Redesigning a nanobody against a winged helix-turn-helix domain

The target was an ArnR1-like winged helix-turn-helix domain-containing protein from Nitrososphaeria, and the chain used may be only one domain of it. The binder was a nanobody, and every mutation below was made in it. All the structures and binding effects described here were computed from structure-based predictions; none was measured. Residues are numbered sequentially along each chain.

Target sequence: MEYTPLDIIAMILETLNFKRGRILLNRFLPPDQLQNYLTVLQENRMLVYEEEKQTYKTTDKGMYFLQIYNQVGDLVAPTGI
Starting nanobody: QVQLVESGGGSVQAGGSLRLSCAASGQILSSYTFGWFRQAPGKEREGVAALHKRFRLTYYADSVKGRFTVSLDNAKNTVYLQMNSLKPEDTALYYCAAGKGLAGLGLEPEDYTYWGQGTQVTVSA

Here is the predicted structure of the unmutated complex.
Amino acid sequence: MEYTPLDIIAMILETLNFKRGRILLNRFLPPDQLQNYLTVLQENRMLVYEEEKQTYKTTDKGMYFLQIYNQVGDLVAPTGI
Amino acid sequence: QVQLVESGGGSVQAGGSLRLSCAASGQILSSYTFGWFRQAPGKEREGVAALHKRFRLTYYADSVKGRFTVSLDNAKNTVYLQMNSLKPEDTALYYCAAGKGLAGLGLEPEDYTYWGQGTQVTVSA
């Protein structure tokens, strides 16, 4: 399946907030590809790794991206695109 | 608020096919995952198949993989479950469900907010 980098970023940011998120992402993305995106998203302050919980958290910047991404998707979705 | 209405259930002989439909109405967001669940008498409700609207990602329970196909008609906001090579053990009340985000691809009922009333599928030997 072919997804844009923005699609993959949205998948990651939306999913890593759930306890099963990394397992779900690995069903759809190769592990090395996922790791490359996780590194870039942390560098851009869209994700942060919480050492105490050993999990990722989407930052306010990451949540703002998702808001815009979803609004654009919802704007075109009622017409089937 | 989302309303889901299933249709297409019925009786069929083993080896046959049925297609279930789930018409979704209300505020259908592209971030929704749609799921099919089923419950046979005396058993727990189990996940069957799921599809994420925006990304078109799908996931299937092992018991139906290769036989069932979930699909979406975006223009109609209608989700389908094509069920081929049906077995008596597929007999159940089938539910359509919707939940926000990708979490629903794990096929856990707790990740789904909206539920239909169900449509009966009966497969005779």

In the modelled complex, all three CDRs of the starting design touched the target. In CDR1, Ser30 hydrogen-bonded to the target's Asp74. In CDR2, Arg54 hydrogen-bonded to Asn70, Phe55 lay against Tyr3, Asp7, Met11 and Tyr69, Leu57 covered Tyr3, Met11 and Phe28, and Tyr59 rested on Arg27. In CDR3, Leu102 met Met11, Leu105 met Phe28, and the acidic pair Glu110 and Asp111 formed salt bridges with Arg20. This design was the first incumbent.

1. The first variant was S31N + F55M + G106A. The binder's Ser31 made only slight contact with the target's Glu14 and Asn70, Gly106 grazed Leu24, and Phe55 held the broad CDR2 contact described above. The variant was worth a look, because it was predicted to impair binding to the target. The model did not settle on a reliable placement, so no new contacts could be read and the cause stayed open among the three mutations. The incumbent stood.

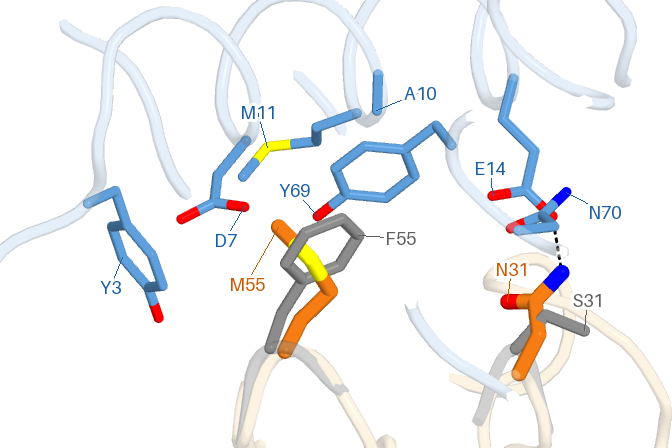
Close-up of F55M + S31N, with the old side chains in gray, the new ones in orange and the target's Tyr3, Asp7, Ala10, Met11, Glu14, Tyr69 and Asn70 in blue. In every panel, a dashed line is a polar contact in that particular model; the text follows the consensus of the predictions, so the two can differ.

2. Next came S30H + L57T + G106R. The binder's Ser30 hydrogen-bonded to the target's Asp74, Leu57 packed against Tyr3, Met11 and Phe28, and Gly106 brushed Leu24. This variant was expected to weaken the complex with the target, and the incumbent stayed. Again the pose was unreliable. Threonine is smaller and more polar than leucine, which may have suited the greasy patch under position 57 poorly, but the other two mutations could equally have been responsible.

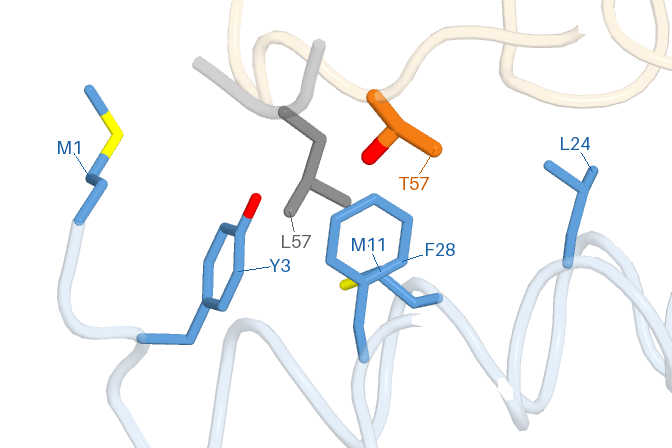
Close-up of L57T, with the target's Met1, Tyr3, Met11, Leu24 and Phe28.

3. G106A was then tried alone, at a CDR3 glycine that only grazed the target's Leu24. By the model's reckoning, the variant was about as good a binder as the incumbent, which was kept. Ala106 lightly touched Arg20, Leu24 and Arg27, while the binder's Leu57 gave up its packing on the target's Met11. One added methyl group is a small change, which probably explains the small effect.

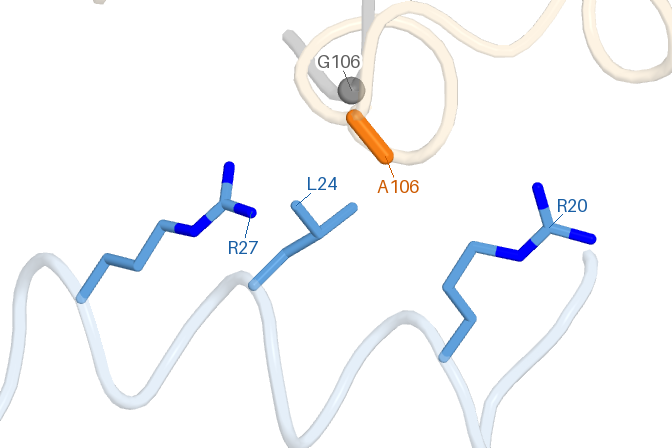
Close-up of G106A, with the target's Arg20, Leu24 and Arg27.

4. L105F enlarged a CDR3 side chain that packed on the target's Phe28. With this mutation, the binder was predicted to bind the target less avidly, and the incumbent remained. No dependable pose emerged, so the contacts cannot explain the result; perhaps the bulkier ring did not fit where leucine had.

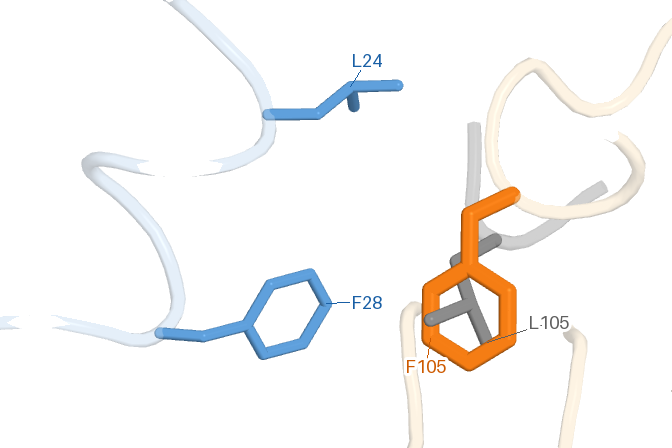
Close-up of L105F, with the target's Leu24 and Phe28.

5. A103M replaced a small CDR3 residue that made only light contact with the target's Arg20 and Leu24. Once it was in the sequence, predicted affinity was higher, and A103M was carried forward. Met103 packed on the target's Thr15, Arg20 and Gly21, and the neighboring Leu102 gained a backbone hydrogen bond to Glu14. The longer, uncharged side chain likely filled space that alanine had left open.

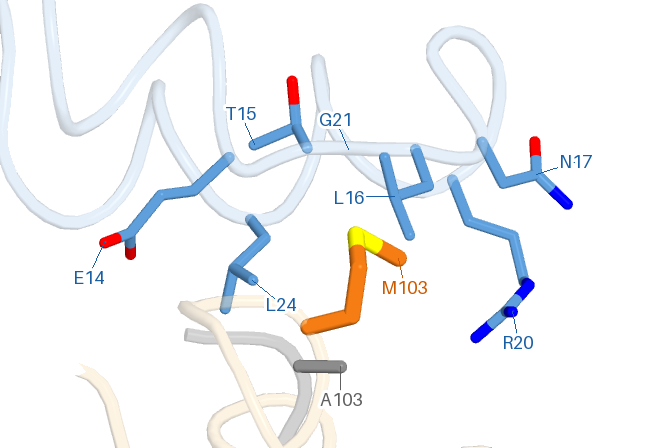
Close-up of A103M, with the target's Glu14, Thr15, Leu16, Asn17, Arg20, Gly21 and Leu24.

6. S31N + F55M + L102F brought back two earlier mutations in a new setting. The binder's Ser31 still had only slight contact with the target's Glu14 and Asn70, Phe55 spanned Tyr3, Asp7, Met11 and Tyr69, and Leu102 packed on Met11. The variant was worth a look, because it was predicted to improve binding to the target, and all three mutations were carried forward. Asn31 hydrogen-bonded to Glu14 and Asn70, Phe102 spread over Ala10, Met11, Glu14 and Tyr69, and Arg54 formed a salt bridge with Asp7. Met55 kept Tyr3, Asp7 and Met11 but not Tyr69. The larger aromatic surface at 102 may have helped, though the gain cannot be assigned to one mutation.

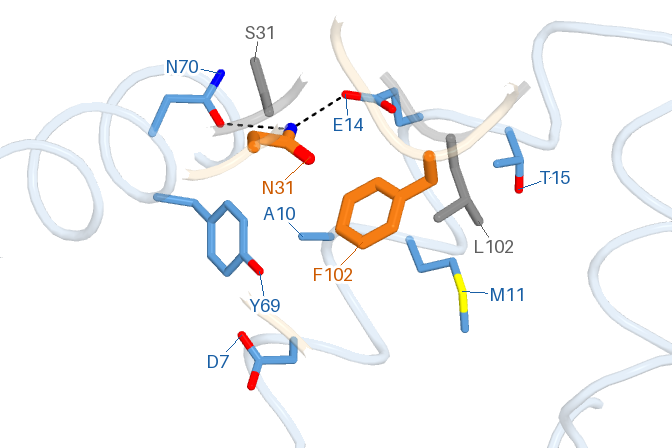
Close-up of L102F + S31N, with the target's Asp7, Ala10, Met11, Glu14, Thr15, Tyr69 and Asn70.

7. G106A was repeated on the new incumbent, where Gly106 lightly touched the target's Leu24 and Arg27. It was expected to leave the complex with the target essentially unchanged, and it was not carried forward. Ala106 still made only light contact, now including Arg20, and the binder's Glu108 also came to rest on Arg20. As before, the added methyl was probably too small to matter much.

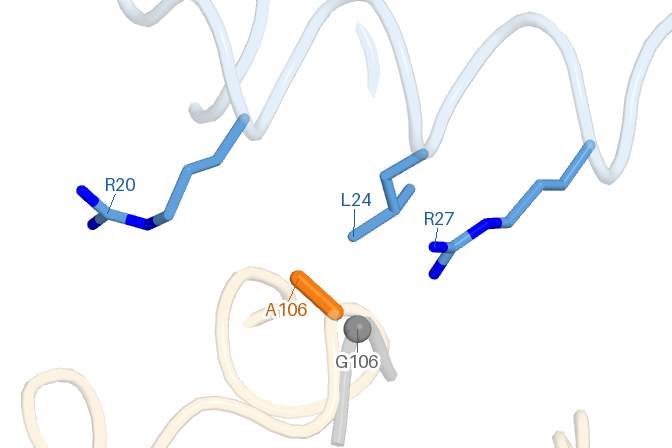
Close-up of G106A on the later incumbent, with the target's Arg20, Leu24 and Arg27.

8. T58I + L105I + E110T changed a CDR2 threonine that barely reached the target's Phe28, a CDR3 leucine packed on Leu24 and Phe28, and a glutamate in a salt bridge with Arg20. By the model's reckoning, the variant was a weaker binder than the incumbent, which stayed. Ile58 and Ile105 preserved the earlier contacts, but Thr110 had no steady one. Losing a negative charge opposite Arg20 is the likeliest reason, although E110T was not tested alone.

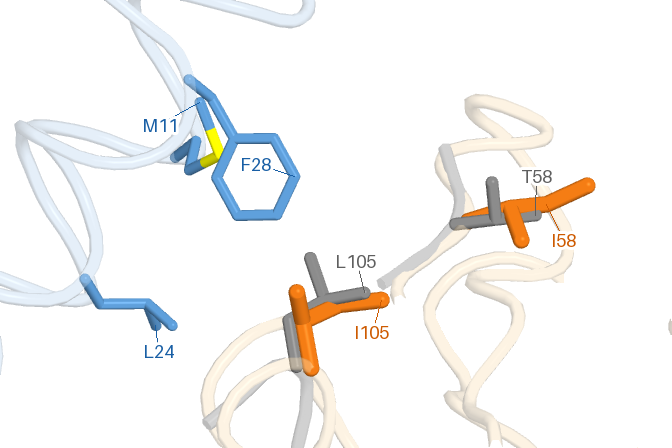
Close-up of L105I + T58I, with the target's Met11, Leu24 and Phe28.

9. F102N + L105E + G106L altered three CDR3 positions. The binder's Phe102 covered the target's Ala10, Met11, Glu14 and Tyr69, Leu105 sat on Leu24 and Phe28, and Gly106 touched Leu24 and Arg27 lightly. With these mutations, the binder was predicted to bind the target far less avidly, and the incumbent held. No trustworthy pose resulted. Polar asparagine and charged glutamate probably suited these largely greasy surroundings badly, but the mutations were not separated.

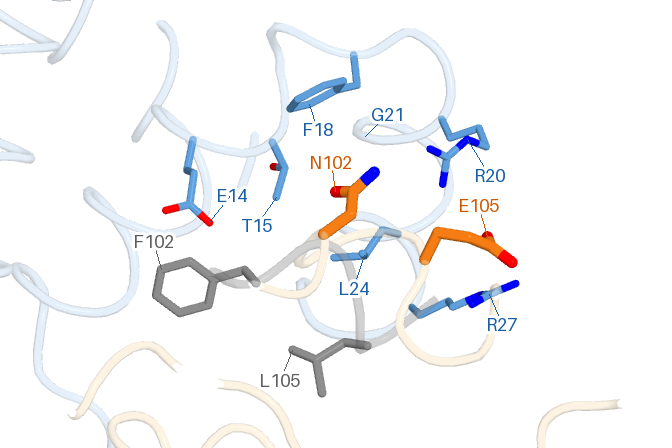
Close-up of F102N + L105E, laid onto the earlier design's pose, with the target's Glu14, Thr15, Phe18, Arg20, Gly21, Leu24 and Arg27.

10. L29Y + F102L + M103K joined a CDR1 change to two in CDR3. The binder's Leu29 packed on the target's Asp74, Phe102 on its four-residue patch, and Met103 on Thr15, Phe18, Arg20 and Gly21. Once these mutations were in the sequence, predicted affinity was much lower, and none was kept. Tyr29 still met Asp74, Leu102 retained only Met11 and Glu14, and Lys103 only Phe18. A positive lysine near the target's Arg20 was probably unfavorable, though the other changes may have contributed.

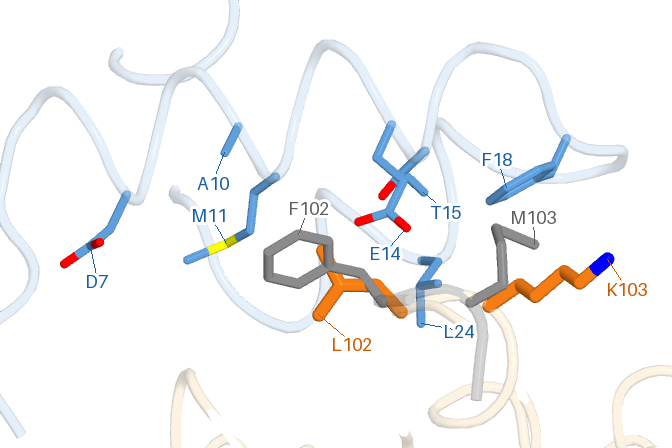
Close-up of F102L + M103K, with the target's Asp7, Ala10, Met11, Glu14, Thr15, Phe18 and Leu24.

11. S30G + G101N + F102L touched CDR1 and CDR3. The binder's Ser30 packed on the target's Gly73 and hydrogen-bonded to Asp74, Gly101 skimmed Glu14, and Phe102 held its broad contact. The variant was worth a look, because it was predicted to impair binding to the target severely; the incumbent stayed. Gly30 kept only a backbone hydrogen bond to Asp74, Asn101 packed on Glu14, and Leu102 reached just Met11 and Thr15. The smaller, non-aromatic side chain at 102 may have cost contact, but its share is unknown.

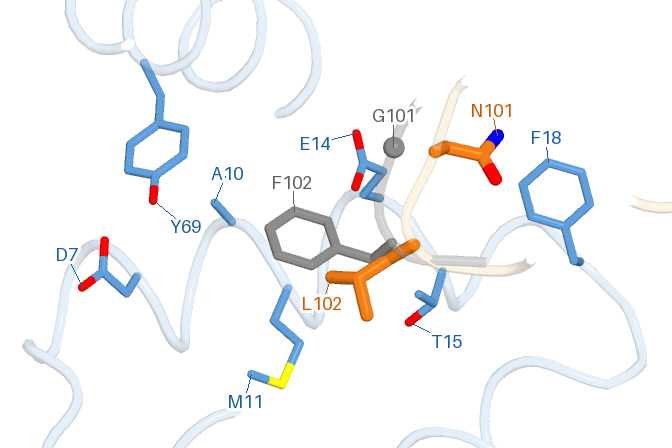
Close-up of F102L + G101N, with the target's Asp7, Ala10, Met11, Glu14, Thr15, Phe18 and Tyr69.

12. R56Y + L57Y + G106A put two tyrosines into CDR2. The binder's Arg56 scarcely met the target's Tyr3, Leu57 packed on Tyr3, Met11 and Phe28, and Gly106 made light contact with Leu24 and Arg27. This variant was expected to strengthen the complex with the target, and all three mutations were carried forward. Tyr56 had no steady contact, Tyr57 stayed on Tyr3 and Phe28, and Ala106 packed on Arg20. An aromatic side chain at 57 plausibly suited its two aromatic neighbors, but the trio was not dissected.

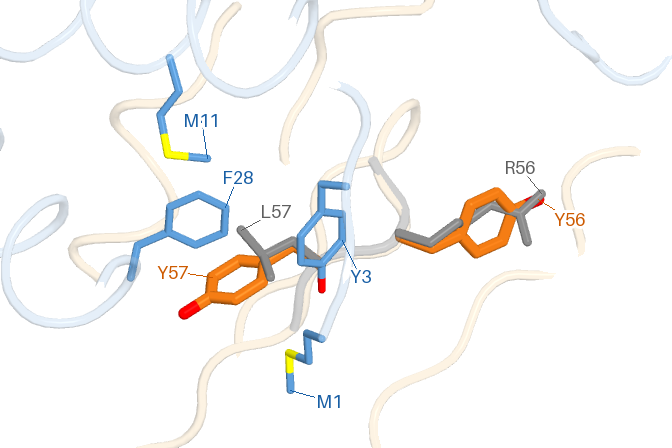
Close-up of L57Y + R56Y, with the target's Met1, Tyr3, Met11 and Phe28.

13. L29Y was next tested alone, at the CDR1 leucine packed on the target's Asp74. By the model's reckoning, the variant was about as good a binder as the incumbent, which was retained. Tyr29 also packed on Asp74, while the binder's Ala106 no longer packed on Arg20. The preserved contact at 29 probably accounts for the near-tie.

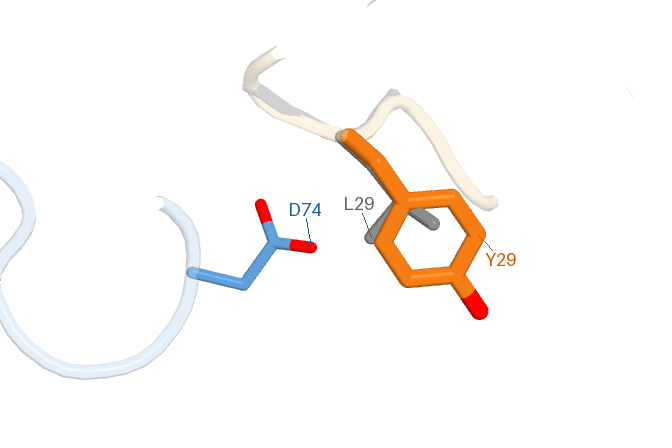
Close-up of L29Y, with the target's Asp74.

14. N31L + R54H + Y57L changed CDR1 and CDR2. The binder's Asn31 hydrogen-bonded to the target's Glu14 and Asn70, Arg54 paired with Asp7 and bonded to Tyr69, and Tyr57 packed on Tyr3 and Phe28. With these mutations, the binder was predicted to bind the target far less avidly, so the incumbent stood. The pose shifted: Leu31 had no steady contact, His54 moved to Asn70, Gly73 and Asp74, and Leu57 regained Met11. Giving up the charge pairing with Asp7 may have been costly, but the three effects are entangled.

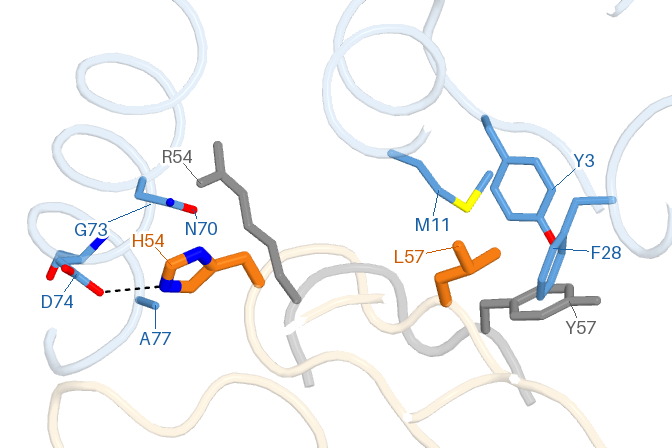
Close-up of R54H + Y57L, with the target's Tyr3, Met11, Phe28, Asn70, Gly73, Asp74 and Ala77.

15. L29W + Y57L + Y59F followed. The binder's Leu29 packed on the target's Asp74, Tyr57 on Tyr3 and Phe28, and Tyr59 both packed on and hydrogen-bonded to Arg27. Once these mutations were in the sequence, predicted affinity was much lower, and the incumbent remained. Trp29 kept Asp74 and Leu57 added Met11, whereas Phe59 packed on Arg27 without the hydrogen bond. Phenylalanine lacks tyrosine's hydroxyl, which may explain part of the drop.

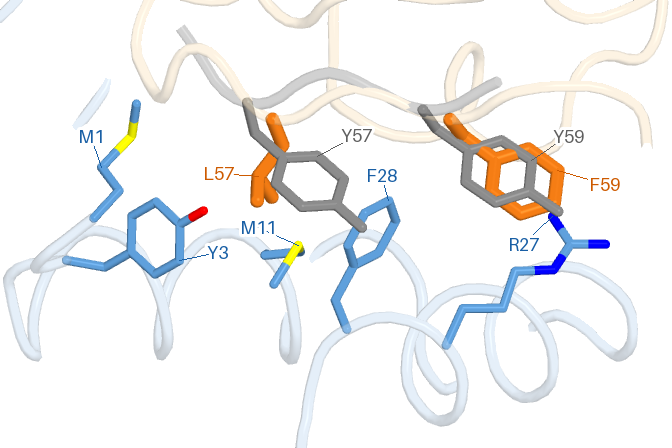
Close-up of Y57L + Y59F, with the target's Met1, Tyr3, Met11, Arg27 and Phe28.

16. L29S + Y57I + M103A trimmed three side chains: the binder's Leu29 on the target's Asp74, Tyr57 on Tyr3 and Phe28, and Met103 on Thr15, Phe18, Arg20 and Gly21. The variant was worth a look, because it was predicted to impair binding to the target severely, and nothing was carried forward. Ser29 only skimmed Asp74, Ile57 kept both its partners, and Ala103 retained Phe18 alone. The shorter side chain at 103 is a likely contributor, not a proven one.

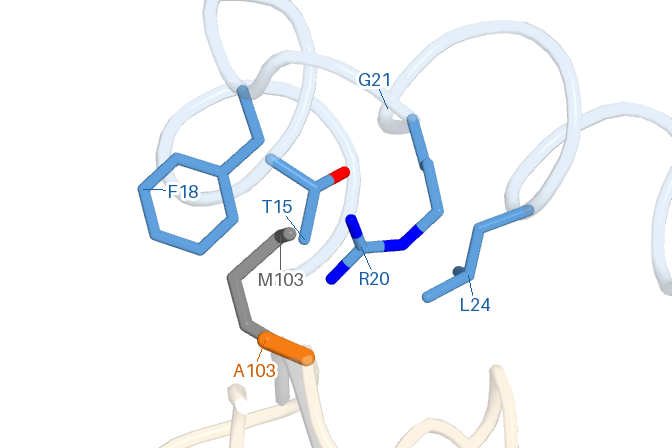
Close-up of M103A, with the target's Thr15, Phe18, Arg20, Gly21 and Leu24.

17. D111S removed, on its own, a CDR3 aspartate in a salt bridge with the target's Arg20. It was expected to weaken the complex with the target greatly, and the incumbent stayed. No reliable pose was found. Serine is neutral and cannot form that salt bridge, which is the probable reason.

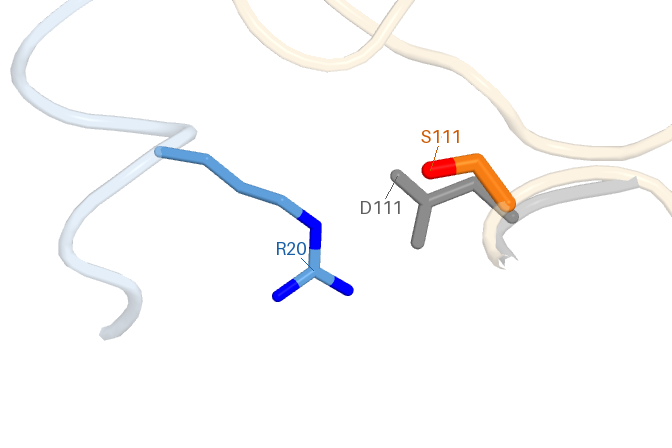
Close-up of D111S, laid onto the earlier design's pose, with the target's Arg20.

18. S30P + Y59L + G101F again combined CDR1, CDR2 and CDR3. The binder's Ser30 packed on the target's Gly73 and hydrogen-bonded to Asp74, Tyr59 bonded to and packed on Arg27, and Gly101 barely met Glu14. By the model's reckoning, the variant was a far weaker binder than the incumbent. The placement was unreliable, so the contacts cannot apportion blame; the loss of polar side chains at 30 and 59 may have mattered.

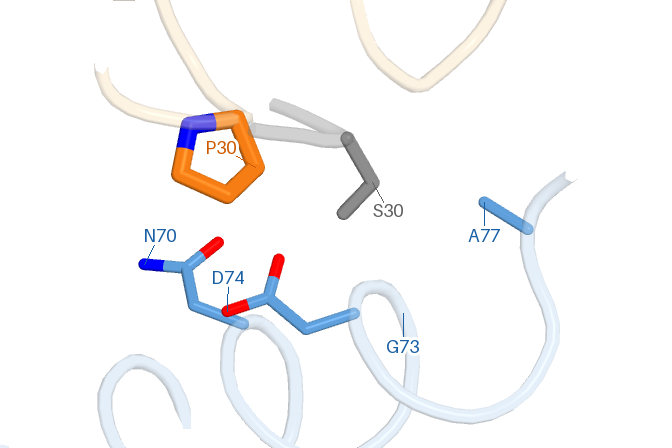
Close-up of S30P, with the target's Asn70, Gly73, Asp74 and Ala77.

The overall best was therefore the incumbent set by R56Y + L57Y + G106A, which also carried A103M and S31N + F55M + L102F. It was predicted to bind far better than the starting design, with a confidently modelled interface.

Final nanobody: QVQLVESGGGSVQAGGSLRLSCAASGQILSNYTFGWFRQAPGKEREGVAALHKRMYYTYYADSVKGRFTVSLDNAKNTVYLQMNSLKPEDTALYYCAAGKGFMGLALEPEDYTYWGQGTQVTVSA

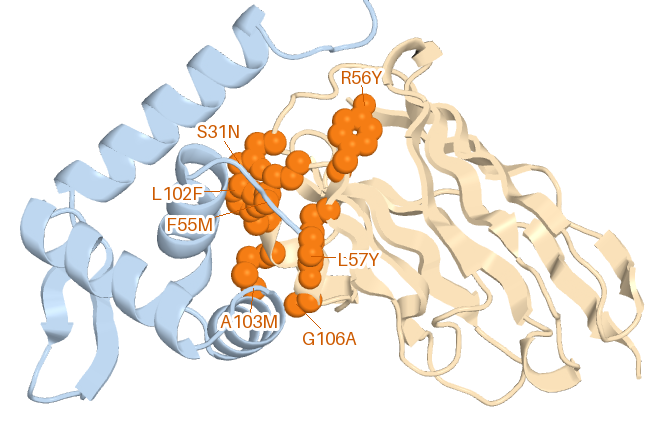
The whole final complex, with the target in pale blue, the binder in pale orange and the side chains that differ from the start as orange spheres.

What this target wants from a binder, as far as the predictions go, is a greasy center with well-placed charges around it. The clearest lessons come from mutations made alone. They favor an acid at binder position 111, facing the target's Arg20, and a long, uncharged side chain such as methionine at 103. They also favor leucine over phenylalanine at 105. Glutamate at 110 probably serves the same arginine, though its replacement was tested only in company.

Other preferences are less certain because mutations came together. The predictions favor phenylalanine at 102, over Ala10, Met11 and Tyr69, and tyrosine at 57, beside Tyr3 and Phe28. They also favor hydrogen-bonding residues at the edges: serine at 30 for Asp74, asparagine at 31 for Glu14 and Asn70, arginine at 54 for Asp7 and Tyr69, and tyrosine at 59 for Arg27. Methionine at 55 sat in both a weaker and a stronger variant, so its own value is unresolved.

Some positions looked forgiving: leucine and tyrosine were nearly equivalent at 29, as were glycine and alanine at 106. The predictions advise against neutralizing the acids that face Arg20, placing a positive charge at 103, or putting polar or charged side chains at 102 and 105.